# Minibinder substitutions against the bacteriophage lambda Replication protein O N-terminal domain-containing protein

Target sequence: MARNRAKTKGRGGTPPFFQLTHRLLDLPAYIQLPHTAKSLLIDMARQYNGHNNGDICVTLKVMKKRGWTSNGTMWRALQALIAADLVMQTRQGGLNKCSLYAFTWLAINECGGKLDIAPTKGPPIPLHMHPSLNK

Starting binder: SDEEERRSRRIYRAFERGALRLYRRARRRGIDTAEEYARYKAALRDLYNRYRPLLPKKWKRKANELKIEFLRALYEVYEEAQRRQRRRRRR

The predicted pose of the binder on its target:
Amino acid sequence: MARNRAKTKGRGGTPPFFQLTHRLLDLPAYIQLPHTAKSLLIDMARQYNGHNNGDICVTLKVMKKRGWTSNGTMWRALQALIAADLVMQTRQGGLNKCSLYAFTWLAINECGGKLDIAPTKGPPIPLHMHPSLNK
Amino acid sequence: SDEEERRSRRIYRAFERGALRLYRRARRRGIDTAEEYARYKAALRDLYNRYRPLLPKKWKRKANELKIEFLRALYEVYEEAQRRQRRRRRR
């Protein structure tokens, strides 16, 4: 399994973090996102721990503690992220389980075998090949 | 229902065939310029957007996965052409 480059655990006394590189922030797809979608991306990133890309949950139950109050607003933000090729669905939810998501520029982890797709060795869409880039 | 599932599979395979035709064209001709690459990406996006609304949720996820696979495939065709051009012009 390819190791994701975003570091989420502290080293030598530094707090955990999520990397938002300039390459990501400068993507036309990122720049053109509605502000609610940029906010949702950050709140999804708070769930990422370096080993769980693909196991990110976007339900109001989970997201209320991050200040989300409207399913409709959150769902539209999520659809914008998917249309921007920055997020992809990794499991289709059902009656008793939520849908799951991954960041496309990070490798998809195994996630305890619960995903509908296989883990990947590298990102499904590395930032340098993102379709929104003009060349 | 079985009918809905069969219809969805036909629609998905139509998308798959269209994407494969784009990829085969790219392989045959090469993608030599950024403008050509942009046109292939736009064609794939337009194809995906034509079929995605016709699919139920399960098949929408599958179609998105396939689109991503073809995005990677088109990038590889373009990158190979760029590597060849760099080798011919300078090292």

All structures and outcomes here come from a predictive model, not measurement, and real binding may differ.

## p.Arg61Tyr + p.Lys67Arg

How do these two substitutions in the binder's helix 3 compare with the starting design?

They are expected to enhance affinity, making this variant the incumbent, or best design so far. Tyr61 trades arginine's salt bridge with the target's Asp116 for a hydrogen bond and extends its packing to Gln92. Arg67 keeps the salt bridge to the target's Asp85.

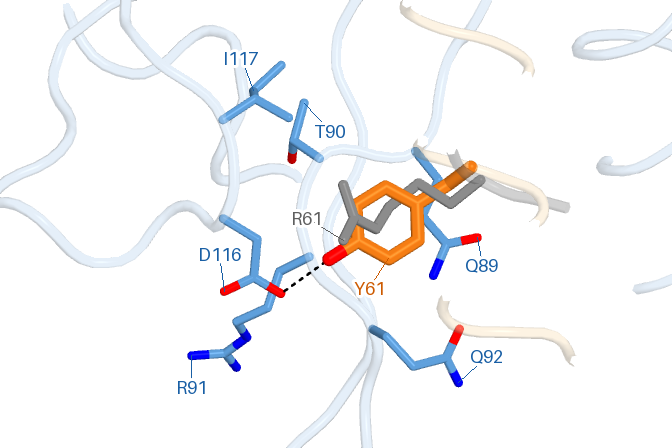
p.Arg61Tyr near target Gln89, Gln92 and Asp116, with the old side chain gray, the new one orange and target residues blue. The close-ups each come from a single predicted structure, whose polar contacts are dashed; some don't hold up in repeat predictions, and the text doesn't count them.

## p.Tyr61Gln + p.Ile68Tyr + p.Tyr75Met

What happens when helix 3 gives up two rings and gains another?

The change is predicted to be severely damaging, with no reliable pose. In the incumbent, Ile68 rests on the target's Met88, Pro124 and Ile125, and Tyr75 on His128 and Met129. Losing aromatic packing at 61 and 75 may be responsible.

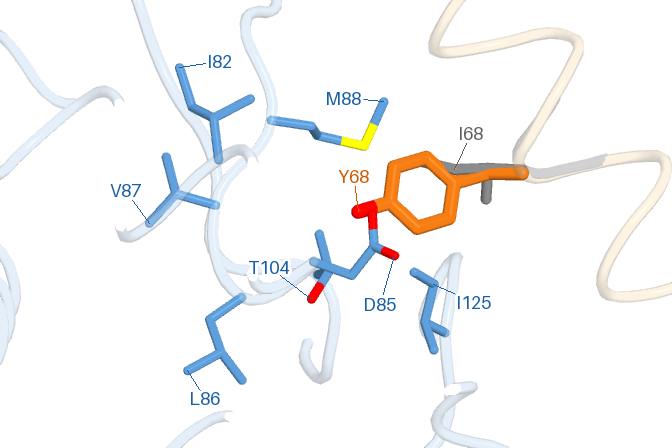
p.Ile68Tyr overlaid on the incumbent's pose, near target Asp85, Met88 and Ile125.

## p.Lys57Ala + p.Arg72Met

Can helix 3 spare two positive charges?

Affinity is expected to fall sharply, and the binder's placement becomes uncertain. Lys57 only grazes the target's Gln92, whereas Arg72 packs against Met129 and hydrogen-bonds to the Pro123 backbone. Methionine cannot donate that bond, making it the likelier cause.

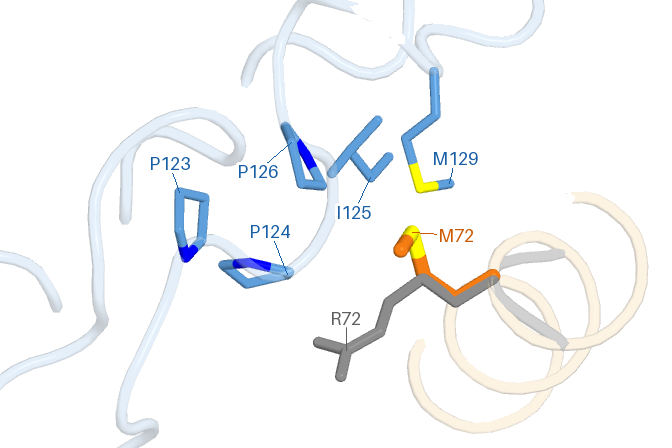
p.Arg72Met overlaid on the incumbent's pose, near target Pro123 and Met129.

## p.Lys57Arg + p.Arg67Thr

What about arginine at 57 with threonine at 67?

This pair is expected to reduce affinity greatly, leaving no dependable complex. Position 57 contributes little contact, so suspicion falls on short, neutral threonine, which cannot replace Arg67's salt bridge to the target's Asp85.

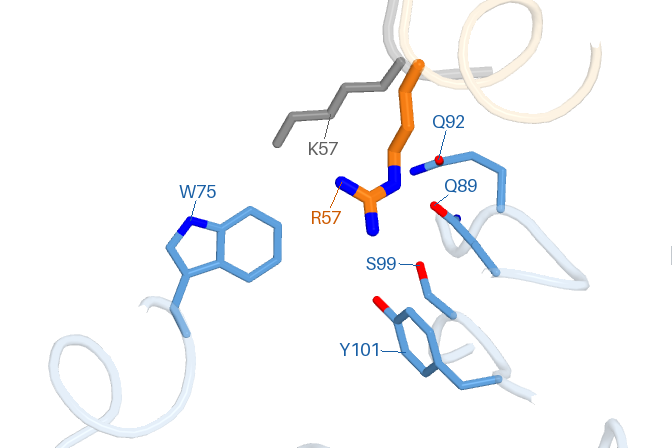
p.Lys57Arg overlaid on the incumbent's pose, near target Gln89 and Gln92.

## p.Ile68His + p.Arg72Met

How does histidine at 68 fare alongside methionine at 72?

The prediction is heavily damaging, without a trustworthy pose. Polar histidine may suit the target's nonpolar Met88, Pro124 and Ile125 less than isoleucine does, although losing Arg72 could explain the result by itself.

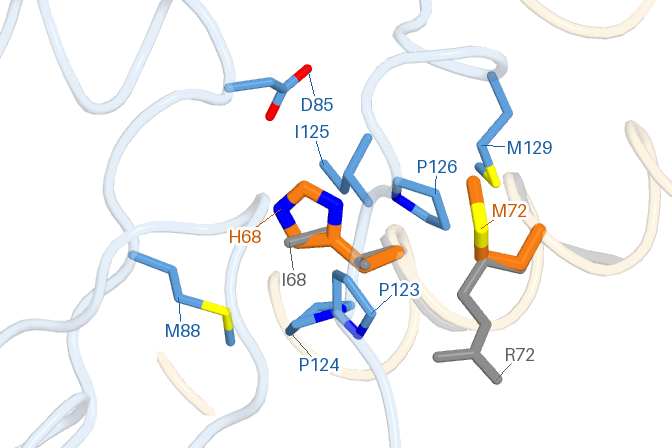
p.Ile68His + p.Arg72Met overlaid on the incumbent's pose, near target Met88, Pro123 and Met129.

## p.Ala34Lys + p.Lys57Ala + p.Tyr61Phe + p.Ile68Tyr

What follows from one substitution in helix 2 and three in helix 3?

Together they are predicted to be advantageous, and all pass into the new incumbent. Phe61 gives up the hydrogen bond to the target's Asp116 but spreads onto Thr90, Arg91 and Ile117. Tyr68 keeps isoleucine's partners, adds Thr104 and hydrogen-bonds to Asp85. Ala57 packs on the target's Gln92, and Lys34 makes a backbone hydrogen bond with Asn134.

Broader packing plausibly outweighs the lost bonds, which include Arg72's to the target's Pro123. Ala57 and Tyr68 both featured in earlier setbacks, so their companions were probably the trouble there.

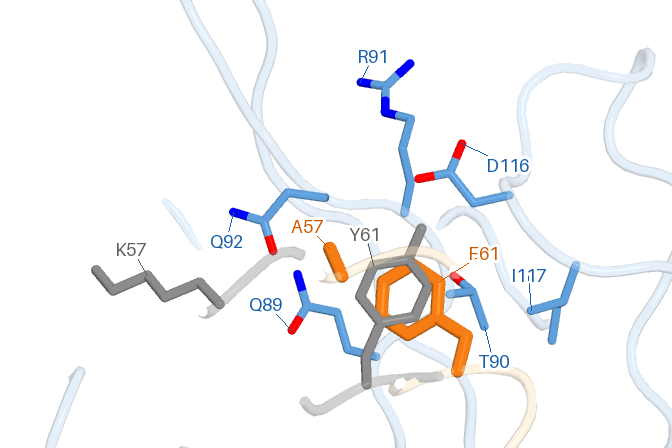
p.Tyr61Phe + p.Lys57Ala near target Gln89 to Gln92, Asp116 and Ile117.

## p.Ala38His + p.Glu65Asp + p.Arg67Gln

What do histidine in helix 2 and two shorter side chains in helix 3 do?

A steep drop in affinity is expected, with no convincing placement. Ala38 merely brushes the target's Asn134, and Glu65 lies against Ile117. The clearest loss is again the positive charge facing the target's Asp85, though it is not tested alone.

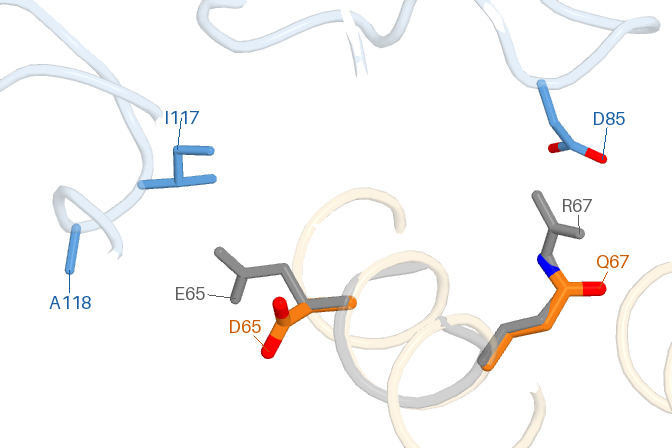
p.Glu65Asp + p.Arg67Gln overlaid on the incumbent's pose, near target Asp85 and Ile117.

## p.Lys41Tyr + p.Arg45Lys + p.Ala57Lys + p.Glu65Gln

How does the binder respond to two substitutions in each contacting helix?

They are expected to reduce affinity, so the incumbent stays. Tyr41 exchanges lysine's hydrogen bonds to the target's Pro131, Leu133 and Asn134 for one to Asp85. Lys45, where arginine had no stable partner, bonds to Asp85 and the Ala83 backbone. Gln65 still touches Ile117, but Lys57 loosens the contact with Gln92, and the binder's Leu71 leaves Ile125. These mixed changes do not clearly explain the decline.

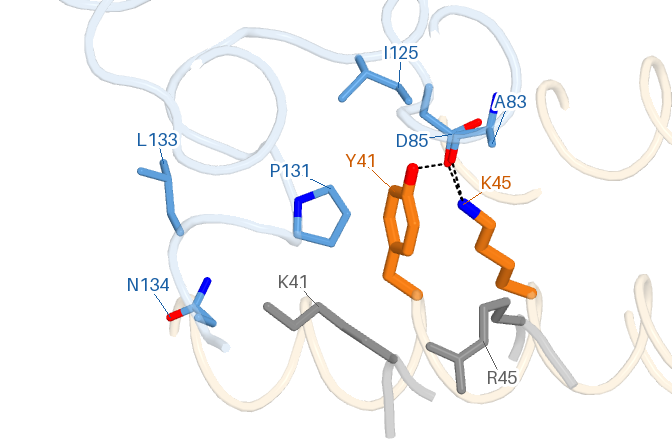
p.Lys41Tyr + p.Arg45Lys near target Ala83, Asp85 and Pro131.

## p.Tyr37His + p.Lys41Gln + p.Ala57Asp + p.Arg67His

Where do two histidines, a glutamine and an aspartate leave the binder?

They are predicted to be very damaging, and no clear pose emerges. Tyr37 hardly meets the target, and Ala57 touches Gln92. Replacing Lys41 and Arg67 probably matters more, endangering both the bonds to the target's C-terminal loop and the Asp85 salt bridge.

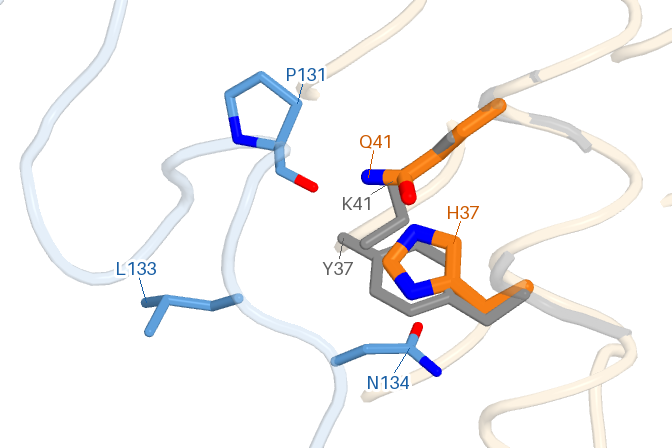
p.Lys41Gln + p.Tyr37His overlaid on the incumbent's pose, near target Pro131, Leu133 and Asn134.

## p.Phe61Arg + p.Glu65Arg + p.Tyr68Leu

What comes of two arginines and a leucine in helix 3?

Affinity is expected to decline greatly. Arg61 keeps phenylalanine's partners, salt-bridges to the target's Asp116 and hydrogen-bonds to Gln89, while Arg65 moves from Ile117 to the Ala118 and Pro119 backbone. Leu68, however, retains only Met88 and Ile125, and the binder's Lys34 and Lys41 lose their bonds to Asn134. The new polar contacts apparently cannot compensate.

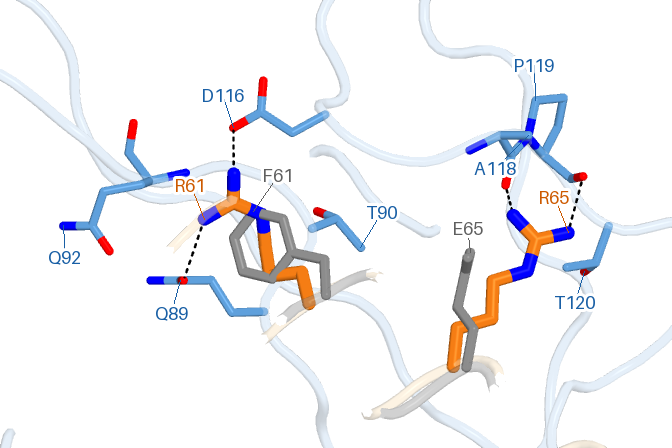
p.Phe61Arg + p.Glu65Arg near target Gln89, Asp116 and Pro119.

## p.Lys41Tyr + p.Arg45Lys + p.Arg72Lys

How does this helix 2 pair fare with lysine at 72?

The combination is expected to enhance affinity and becomes the incumbent. Tyr41 hydrogen-bonds to the target's Asp85 and packs on Pro131, while Lys45 again engages Asp85 and Ala83. Lys72 stays on Met129 but loses arginine's bond to the Pro124 backbone.

The pose shifts: the binder's Tyr37 bonds to the target's Met129 backbone and Glu35 meets Leu133, while Tyr68 loses its bond to Asp85. Since the pair previously lost ground, the gain may reflect Lys72, the retention of Ala57 and Glu65, or both.

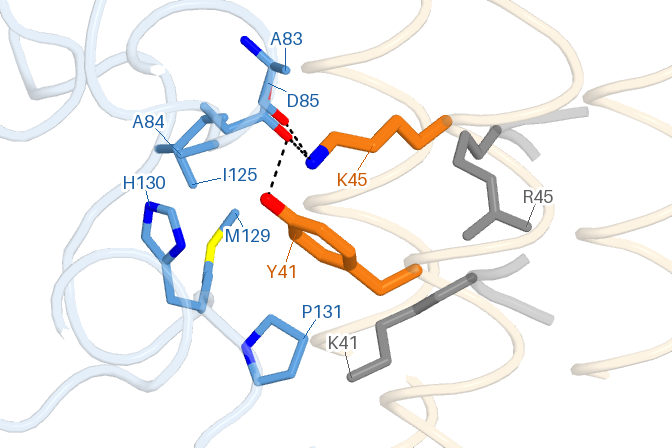
p.Lys41Tyr + p.Arg45Lys near target Ala83, Asp85 and Pro131.

## p.Glu35Met + p.Ala38Phe

What is the effect of two hydrophobic side chains in helix 2?

They are predicted to be damaging. Phe38 extends beyond alanine's partner, the target's Pro131, to Met129, His130, Leu133 and Asn134, but Met35 loses Leu133. The binder's Tyr37 and Lys60 also lose hydrogen bonds to Met129 and Gln89, suggesting that the added bulk unsettles the wider fit.

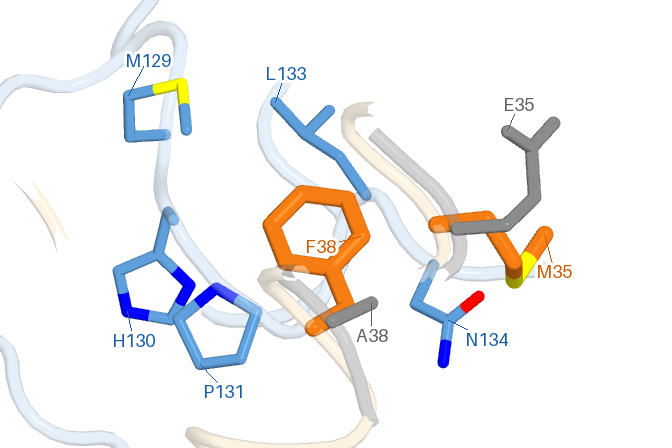
p.Ala38Phe + p.Glu35Met near target Met129, Pro131 and Leu133, with the old binder overlaid on the new pose.

## p.Ala38Met + p.Asn64Asp + p.Leu71Phe + p.Lys72Glu

What if two hydrophobic residues grow and two acids arrive?

A large loss of affinity is expected, with no settled pose. Asn64 scarcely reaches the target's Met88. Larger residues may crowd Pro131 at position 38 and Ile125 and Met129 at position 71, while Glu72 reverses a charge that every incumbent has kept.

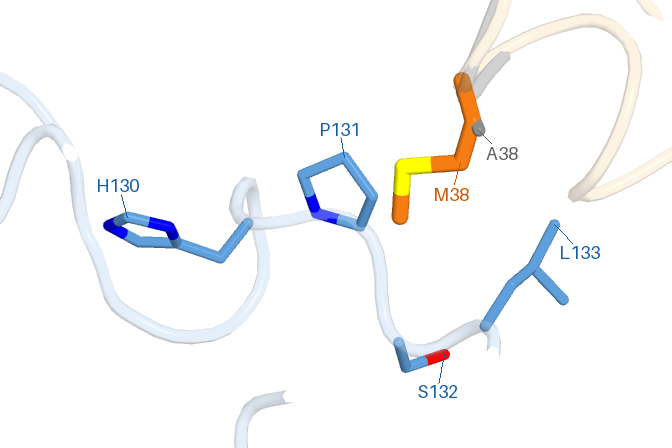
p.Ala38Met overlaid on the incumbent's pose, near target Pro131 and Leu133.

## p.Lys45Glu + p.Ala57Glu + p.Tyr68Asp

How do three acidic substitutions across both helices fare?

The model finds no credible complex and predicts severe damage. Glu45 would probably repel the target's Asp85, lysine's former partner. Asp68 would put charge against nonpolar Met88, Pro124 and Ile125, and Glu57 replaces a small contact with Gln92.

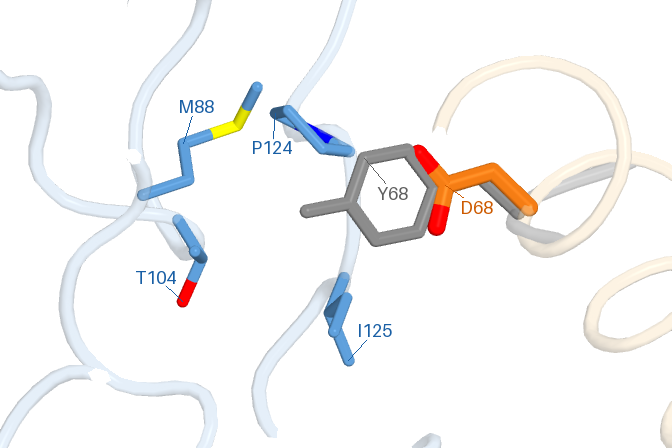
p.Tyr68Asp overlaid on the incumbent's pose, near target Met88, Pro124 and Ile125.

## p.Lys34Gln + p.Phe61His + p.Tyr75Leu

What results from glutamine at 34, histidine at 61 and leucine at 75?

These are expected to reduce affinity markedly, leaving the pose in doubt. Lys34 touches the target's Leu133, but the likelier losses are Phe61's broad packing around Gln89 and Ile117 and Tyr75's ring against His128 and Met129.

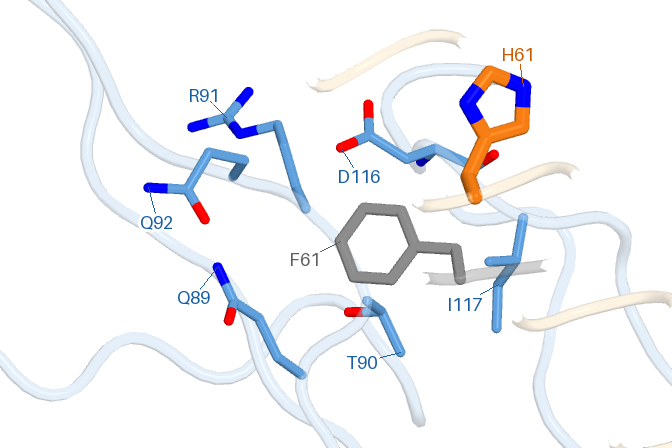
p.Phe61His near target Gln89, Gln92 and Ile117.

## p.Tyr37Phe + p.Phe61Arg + p.Tyr68Leu

How does phenylalanine at 37 combine with arginine at 61 and leucine at 68?

The trio is predicted to be strongly damaging, with no reliable placement. Phe37 lacks tyrosine's hydroxyl, the likely donor to the target's Met129 backbone. Arg61 and Leu68 have already shared one large decline, hinting that both sites prefer rings.

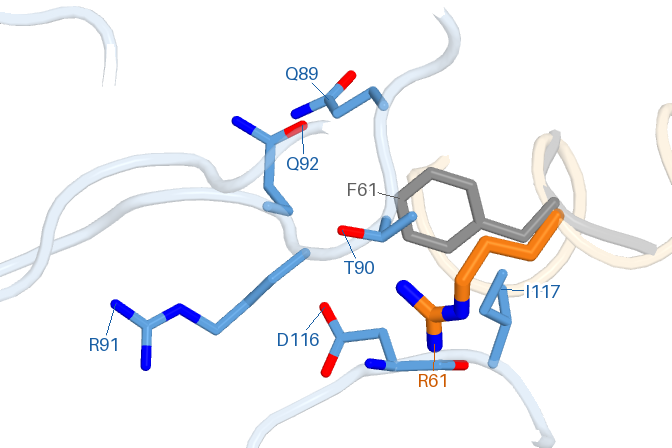
p.Phe61Arg overlaid on the incumbent's pose, near target Gln89, Asp116 and Ile117.

## The resulting design

The best design is the incumbent established by p.Lys41Tyr + p.Arg45Lys + p.Arg72Lys, which also carries Lys34, Ala57, Phe61, Arg67 and Tyr68. Its interface is confidently modelled, and its expected affinity is far above the starting binder's.

Final sequence: SDEEERRSRRIYRAFERGALRLYRRARRRGIDTKEEYARYYAALKDLYNRYRPLLPAKWKFKANELRYEFLKALYEVYEEAQRRQRRRRRR

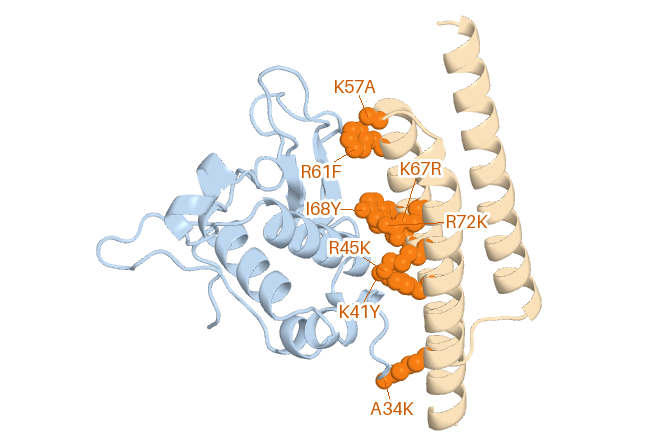
The final complex, with the target pale blue, the binder pale orange and side chains differing from the start as orange spheres.

## What does this target want from a binder?

The predictions favor aromatic packing along helix 3: Phe61 across the target's Gln89, Arg91, Gln92, Asp116 and Ile117, Tyr68 on Met88, Pro124 and Ile125, and Tyr75 on His128 and Met129. Leu71 and a long basic residue at 72 complete the cover of Met129.

They also favor surrounding the target's Asp85 with positive charges at binder positions 45 and 67 and a hydrogen bond from Tyr41. Tyr37 holds the target's Met129 backbone, and alanine suits binder positions 38 and 57.

The predictions argue against removing the charge at 67 or 72, placing acids at 45 or 68, enlarging 38, or trading the aromatic residues for smaller or more polar ones. Because substitutions always come in groups, each individual preference remains an inference.